Q: The target is a polyketide cyclase from Actinomycetes: MPCPAPPDAFYDLLVDPRRRPEWQSSLRRVDAVRPAGGGPVASSGTTWRDVTVVPGITPSMRLTVAERPTHWVEEGRFGAFRAWLRLDLLPHGAGSQAVPRFVVHGPLGLGRLLTLTAVPAIRADLHRAAALAAGA

The starting nanobody is: QVQLQESGGGLVQPGGSLRLSCAASGFTFSTKKMRWYRQAPGEEREFVAFINRNGDFTNYADSVKGRFTISRDNGKNTLYLQMNSLKPEDTAVYFCVAGLSVSTDSWGQGTQVTVSS

Here is the predicted structure of the unmutated complex.
């Protein structure tokens, strides 16, 4: 997914959970952002809670890897479901290219269904995030 | 000194309309991305709407799409939010937010919008 902003600018927008509702259509807001040890929000160990557009679905989230500006990994939990997202950022001309990988694990094959249905949503959200990052 | 001053809030009945304004000073308004956020009692701040610097790209929270319109007038250094078909769940303090850099935002003091019969 190409973006005209360079990798560090796009990374800084995408990794910040407080900015996530501005481009991720499934979120109303995020709550309880807590950096590990009082450090920066964009650091490994930061936790938060997603408040989604679906009432009652509020996954607990954690940033597990934060390697600015090349990639990060985050994990989410809600009941028996666990989600894993890795995003890699590659230079692309004067801009960047985002490469997402996303998996949901859940009972009774529901994790696989959610994984497959998320692909077009992730692409649409990243396209929107690229527009937000452009011209900053 | 960066300043953001919201106005236009008030009490309105369900189904009514309000237009919020945000007067900006102390920075080059026309080069900055702008947002509206809101905060209901007992909740954390919630994204409402985004507009880029020339106004040709906007984005909205799902809960307000089709009812709210963000706009800007770079000649007047003013950000707007037109709120139509208001519902009680829209009751909140509304904040004007200027994106000064990727990691730095400036927030207004907020204006109260109350939707009740």
């Amino acid at each position: 997914m190409p973006c005209p902003a360079p990798p560090d600018a796009f990374y800084d927008l995408l990794v910040d959970p407080r900015r996530r509702p501005e481009w991720q259509s499934s979120l109303r807001r995020v709550d309880a952002v807590r950096p590990a040890g009082g450090g920066p929000v964009a650091s490994s160990g930061t936790t938060w809670r997603d408040v989604t557009v679906v009432p009652g679905i509020t996954p607990s989230m954690r940033l597990t890897v934060a390697e600015r500006p090349t990639h990060w990994v985050e994990e989410g939990r809600f009941g028996a479901f666990r989600a894993w997202l890795r995003l890699d950022l590659l230079p692309h001309g004067a801009g960047s290219q985002a490469v997402p990988r996303f998996v949901v694990h859940g009972p009774l094959g529901l994790g696989r269904l959610l994984t497959l249905t998320a692909v077009p949503a992730i692409r649409a959200d990243l396209h929107r995030a690229a527009a937000l990052a452009a011209g900053a | 000194q960066v300043q953001l001053q919201e106005s236009g809030g008030g009490l309105v009945q369900p189904g009514g309309s309000l237009r919020l304004s945000c007067a900006a000073s102390g920075f080059t308004f026309s080069t900055k991305k702008m947002r509206w956020y809101r905060q209901a009692p007992g909740e954390e701040r919630e994204f409402v709407a985004f507009i880029n610097r020339n106004g040709d790209f906007t984005n909205y929270a799902d809960s307000v799409k089709g009812r709210f319109t963000i706009s800007r007038d770079n000649g007047k250094n003013t950000l707007y939010l037109q709120m139509n078909s208001l519902k009680p769940e829209d009751t909140a303090v509304y904040f004007c937010v200027a994106g000064l850099s990727v990691s730095t935002d400036s927030w207004g003091q907020g204006t109260q919008v109350t939707v009740s019969s």

A: All structures and outcomes here are computed, so better and poorer refer to predictions, not measured affinities.

Q: With each chain numbered sequentially, the first candidate is S103T, in the binder's CDR3. How does it fare?

A: Ser103 has no contacts to go by, since the starting design cannot be placed reliably on the target. The candidate comes out behind in the prediction. Its placement is also uncertain, so no contact explains the loss, and the start remains the running best.

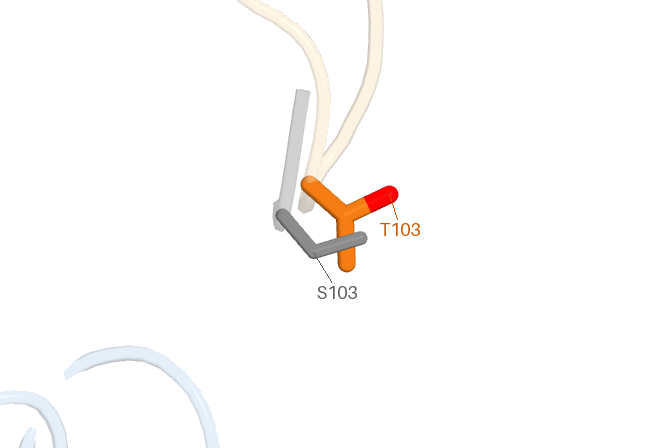
S103T, with no target residue near enough to draw; close-ups show the old side chain in gray, the new in orange and target residues in blue. Each close-up shows one of several predicted models, with close polar atoms joined by dashes; only those that persist from model to model count as bonds in the text.

Q: What about V102W, next door?

A: Val102 likewise has no dependable partners. Predicted binding is weaker, and the replacement is dropped. With the binder still unsettled, blaming tryptophan's bulk would be a guess.

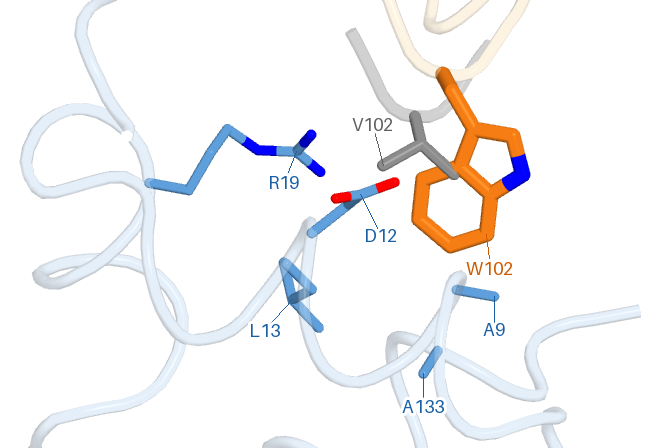
V102W, with target residues Ala9, Asp12, Leu13, Arg19 and Ala133.

Q: And F57I, in CDR2?

A: What Phe57 touches is unknown at this stage. The candidate is a poorer predicted binder, so phenylalanine stays. There is no trustworthy geometry to show why a branched aliphatic group serves less well than the ring.

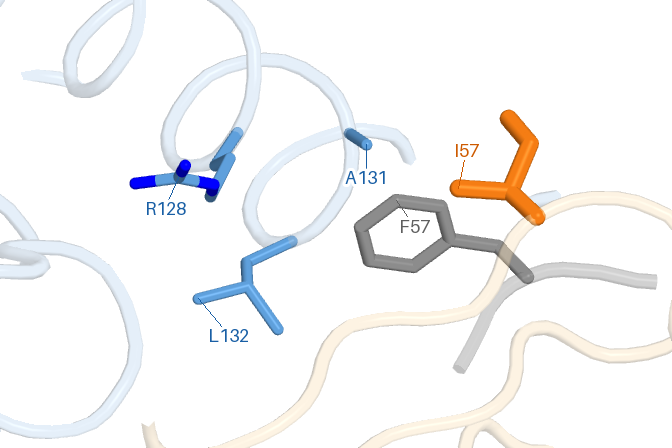
F57I, with target residues Arg128, Ala131 and Leu132.

Q: What does V102S do?

A: It swaps the hydrophobic CDR3 valine, whose contacts are undefined, for a small hydroxyl side chain. The modelled interface improves, making this the running best. The binder now has a defined placement, with Ser102 grazing the target's Arg19. A modest polar residue may suit this charged neighborhood better than valine or tryptophan, though so faint a contact explains little.

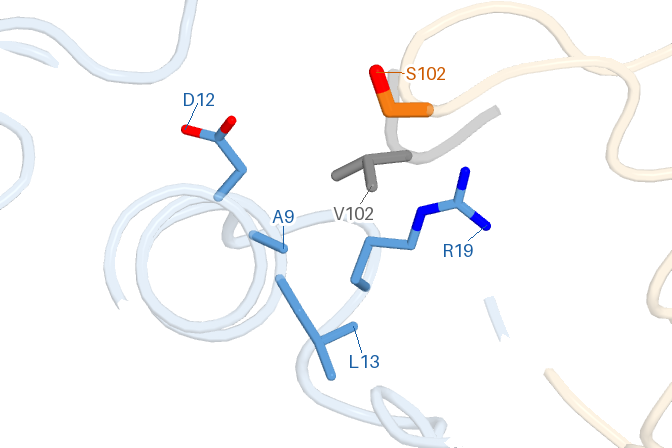
V102S, with target residues Ala9, Asp12, Leu13 and Arg19.

Q: What happens when G99Q is added?

A: Gly99, in CDR3, has no consistent contact with the target. The candidate comes out ahead in the prediction and is carried forward. Gln99 only brushes the target's Arg19, but the binder's Ser102 gains a hydrogen bond to Asp12, on a target helix. The benefit may be indirect: replacing flexible glycine could steady the loop.

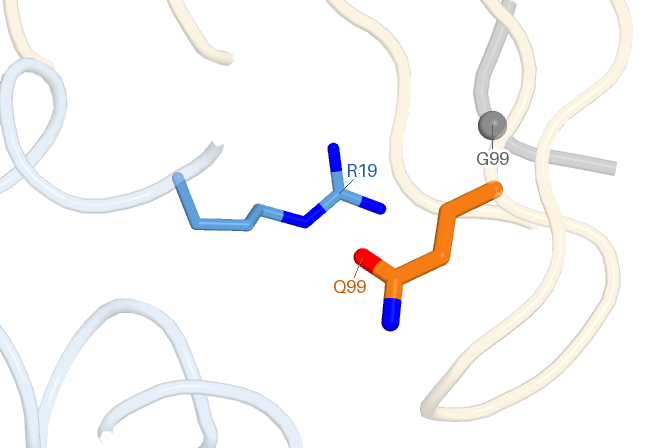
G99Q, with the target's Arg19.

Q: How about R53Y+S102Y?

A: In CDR2, Arg53 lies against the target's last residues, Gly135 and Ala136, and hydrogen-bonds to the Gly135 backbone. The binder's Ser102 rests on the target's Ala9 and bonds to Asp12. The pair is strongly disfavored by the calculation and is discarded. The binder sits differently, with Tyr53 against the target's Arg28 and hydrogen-bonded to Arg29, and Tyr102 on the target's Pro120, Ala121 and Ala124. The rings may not fit the earlier arrangement, but neither can be blamed alone.

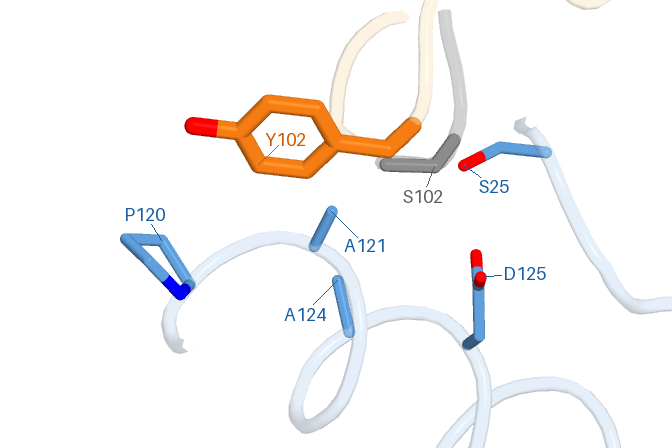
S102Y, with the old binder laid onto the new pose, near target residues Ser25, Pro120, Ala121, Ala124 and Asp125.

Q: And S102D+D105T, both in CDR3?

A: Ser102 touches the target's Ala9 and Asp12, while Asp105 forms a salt bridge with the target's Arg19. Predicted binding is far weaker, so neither replacement is kept. No reliable placement remains. Plausibly the new aspartate repels the target's Asp12 while threonine forfeits the salt bridge, but these effects cannot be separated here.

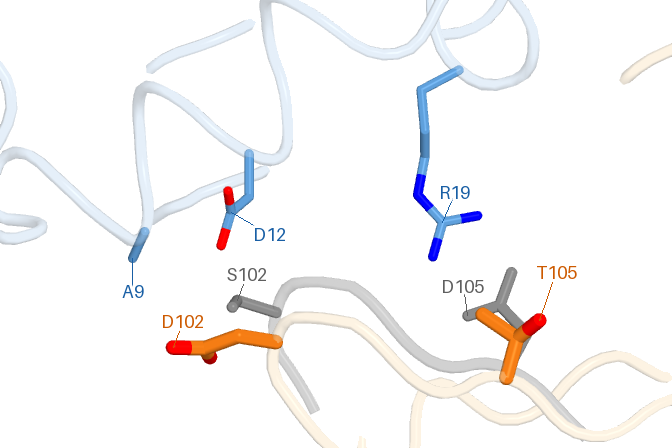
S102D+D105T laid onto the earlier design's pose, with target residues Ala9, Asp12 and Arg19.

Q: What comes of K32H+S103T?

A: Lys32, in CDR1, makes no lasting target contact, and the binder's Ser103 just reaches the target's Asp12. This candidate is a better predicted binder and becomes the running best. His32 also lacks a steady partner, Thr103 now presses against the target's Asp12, and the binder's Asn52 loses its packing and backbone hydrogen bond with the target's Ala136. Threonine's extra methyl may improve the fit, but credit belongs to the pair, especially as S103T alone hurt the starting design.

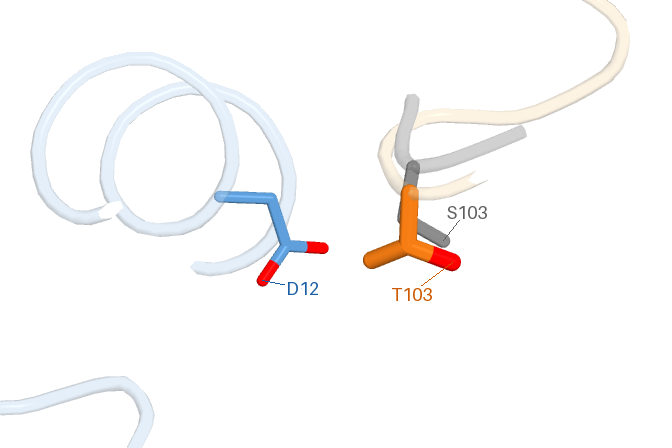
S103T, with the target's Asp12.

Q: What does S102H change?

A: The binder's Ser102 now touches and hydrogen-bonds to the target's Asp12. Predicted binding is essentially unchanged, and the running best keeps serine. His102 retains those contacts and also leans on the target's Ala9. Either side chain can donate a hydrogen bond to a carboxylate, which may matter more than added surface.

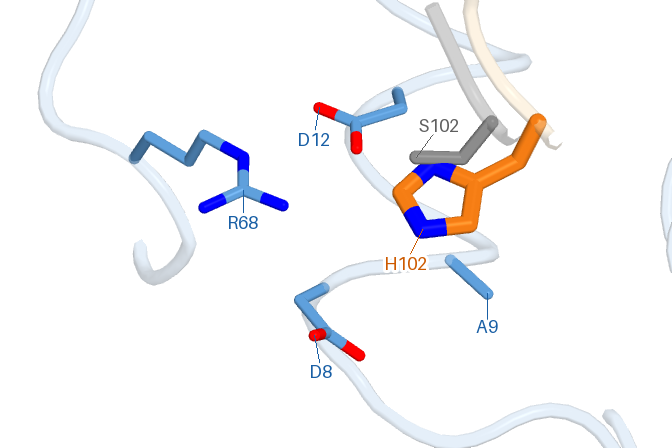
S102H, with target residues Asp8, Ala9, Asp12 and Arg68.

Q: How does N52Y+N59W fare in CDR2?

A: Asn52 no longer has a regular partner, whereas Asn59 hydrogen-bonds to the backbone of the target's Glu22 and nestles against Arg128 and Leu132. The modelled interface deteriorates sharply, and the pair is dropped. The new contacts are too uncertain to describe. Tryptophan may crowd the space between those helical target residues, though tyrosine could contribute too.

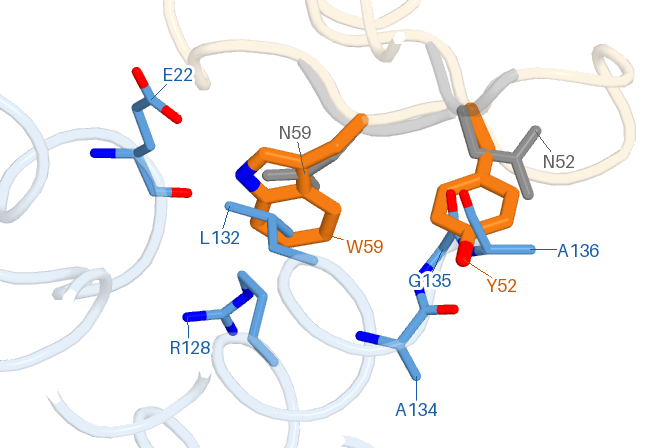
N52Y+N59W laid onto the earlier design's pose, with target residues including Glu22, Arg128, Leu132 and Ala136.

Q: What about D105S by itself?

A: The binder's Asp105 pairs with the target's Arg19. The candidate comes out far behind in the prediction, so aspartate stays. The binder loses its defined position, suggesting that a neutral hydroxyl cannot stand in for a negative charge facing arginine.

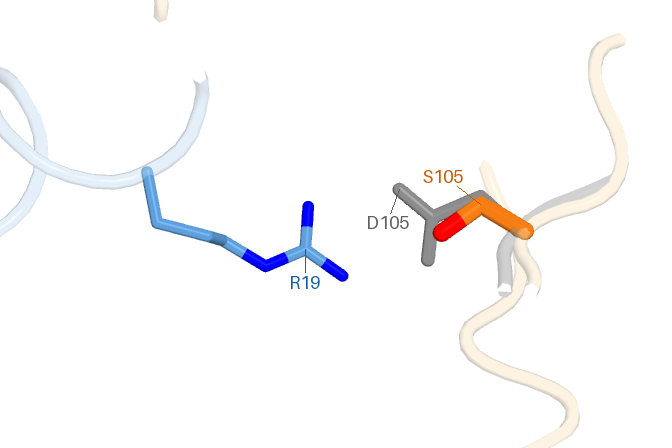
D105S laid onto the earlier design's pose, with the target's Arg19.

Q: And F50L+R53E, in CDR2?

A: Phe50 rests on the target's Leu132, and Arg53 now lies against the target's Ala136, hydrogen-bonding to its backbone. The calculation disfavors this pair, and the running best stands. Leu50 touches the target's Glu22 and Leu132, while Glu53 merely skims Gly135.

Elsewhere, the binder's Lys33 and Phe47 gain packing against the target's Leu132 and Pro21, respectively. However, Lys33 loses its hydrogen bond to the target's Ala133 backbone, the binder's Arg35 leaves the target's Arg19, and Ser102 loses its bond to the target's Asp12. Glutamate cannot donate hydrogen bonds as arginine does, which may matter, but either replacement could drive these shifts.

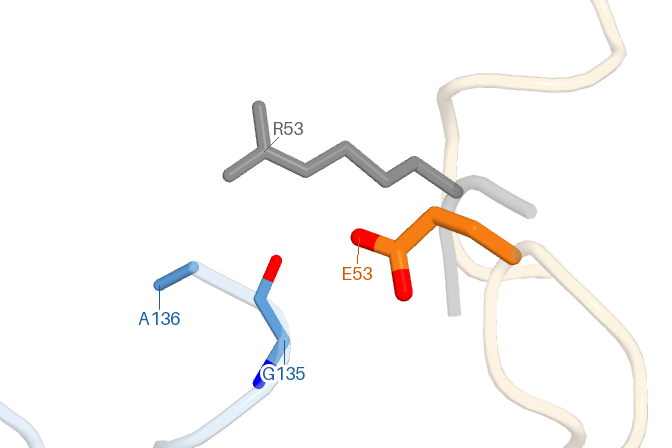
R53E, with target residues Gly135 and Ala136.

Q: What follows from N59D+T103N?

A: The binder's Asn59 meets the target's Glu22 backbone, Arg128 and Leu132, and its Thr103 sits against the target's Asp12. This is a much poorer predicted binder and is set aside. It has no dependable placement. A new negative charge near the target's Glu22 could be responsible, as could losing threonine's packing.

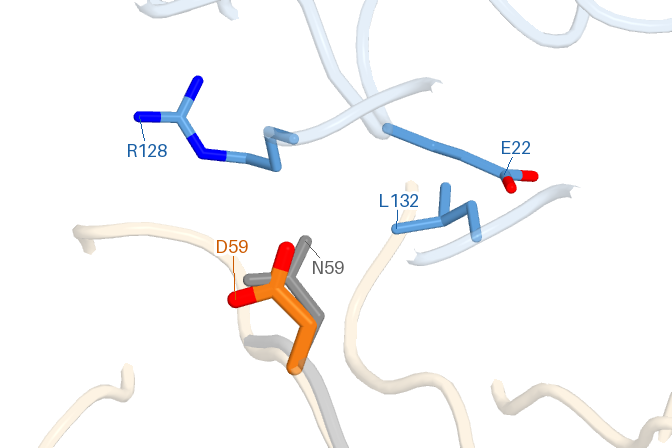
N59D laid onto the earlier design's pose, with target residues Glu22, Arg128 and Leu132.

Q: How does D105G do?

A: It removes the CDR3 side chain that bridges to the target's Arg19. Predicted binding is much weaker, and the replacement is not kept. Again the binder cannot be placed with confidence. Glycine adds flexibility, but the similar result with serine points to the lost charge as the likely common cause.

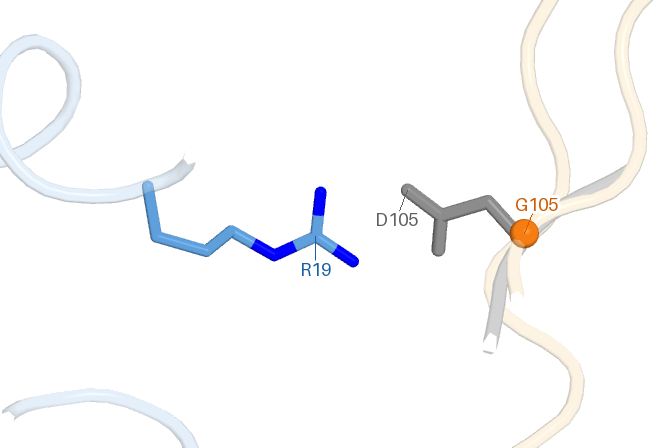
D105G laid onto the earlier design's pose, with the target's Arg19.

Q: And R53Y alone?

A: The binder's Arg53 holds the target's Ala136 through packing and a backbone hydrogen bond. The modelled interface deteriorates greatly, so arginine remains. The binder shifts to another pose, where Tyr53 hydrogen-bonds to the backbone of the target's Ser25 and lies against the target's Arg28 and Val53. This replacement is thus disruptive even without S102Y, perhaps because the target's chain end suits a long, positive hydrogen-bond donor.

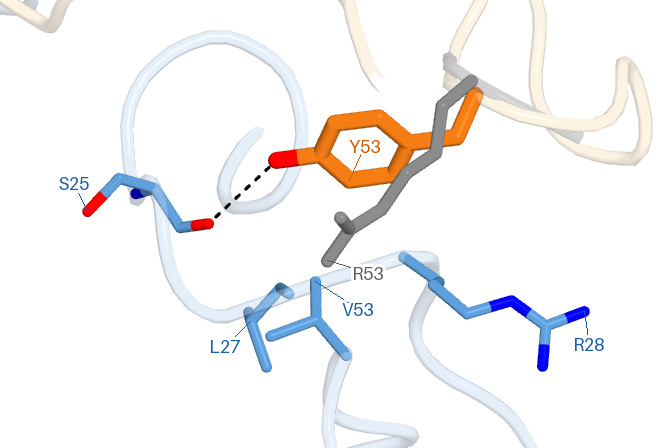
R53Y, with the old binder laid onto the new pose, near target residues Ser25, Leu27, Arg28 and Val53.

Q: Which design is best overall?

A: The one carrying K32H+G99Q+V102S+S103T, which comes out far ahead of the start in the prediction and has a confidently modelled interface.

Its sequence is: QVQLQESGGGLVQPGGSLRLSCAASGFTFSTHKMRWYRQAPGEEREFVAFINRNGDFTNYADSVKGRFTISRDNGKNTLYLQMNSLKPEDTAVYFCVAQLSSTTDSWGQGTQVTVSS

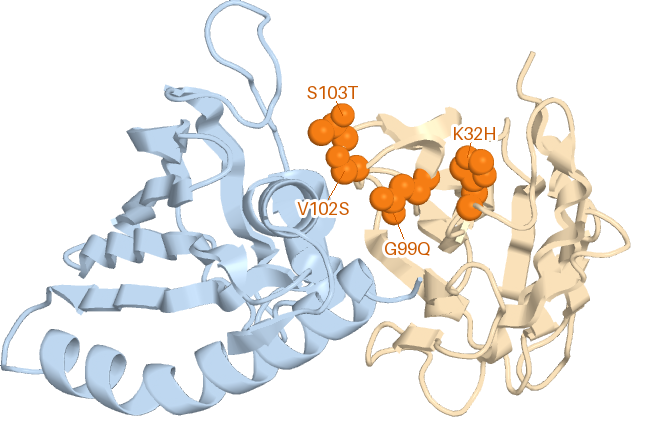
The whole final complex, with the target pale blue, the binder pale orange and side chains that differ from the start as orange spheres.

Q: What does this target want from a binder?

A: The predictions favor complementary charge and well-placed hydrogen bonds. The clearest cases are aspartate at binder position 105, facing the target's Arg19, and arginine at 53, meeting the target's chain end. Near the target's Asp12, they favor a donor such as serine or histidine at binder position 102, with glutamine rather than glycine at 99. The binder's Asn59 and Thr103 also look useful, though that evidence comes from paired replacements.

The binder's Phe50 and Phe57 provide aromatic cover for the target's Leu132. Other modelled contacts are untested by replacement: the binder's Lys33 bonds to the target's backbone at Leu132 and Ala133, and its Arg35, Tyr37 and Phe47 gather around the target's Glu22. Framework Glu43 forms salt bridges with the target's Arg28 and Arg29, and framework Glu46 with Arg28.

The predictions argue against removing the charge at binder position 105 or placing tyrosine at 53. Less conclusively, they disfavor isoleucine at 57, acids at 53, 59 or 102, and large aromatics at 52, 59 or 102.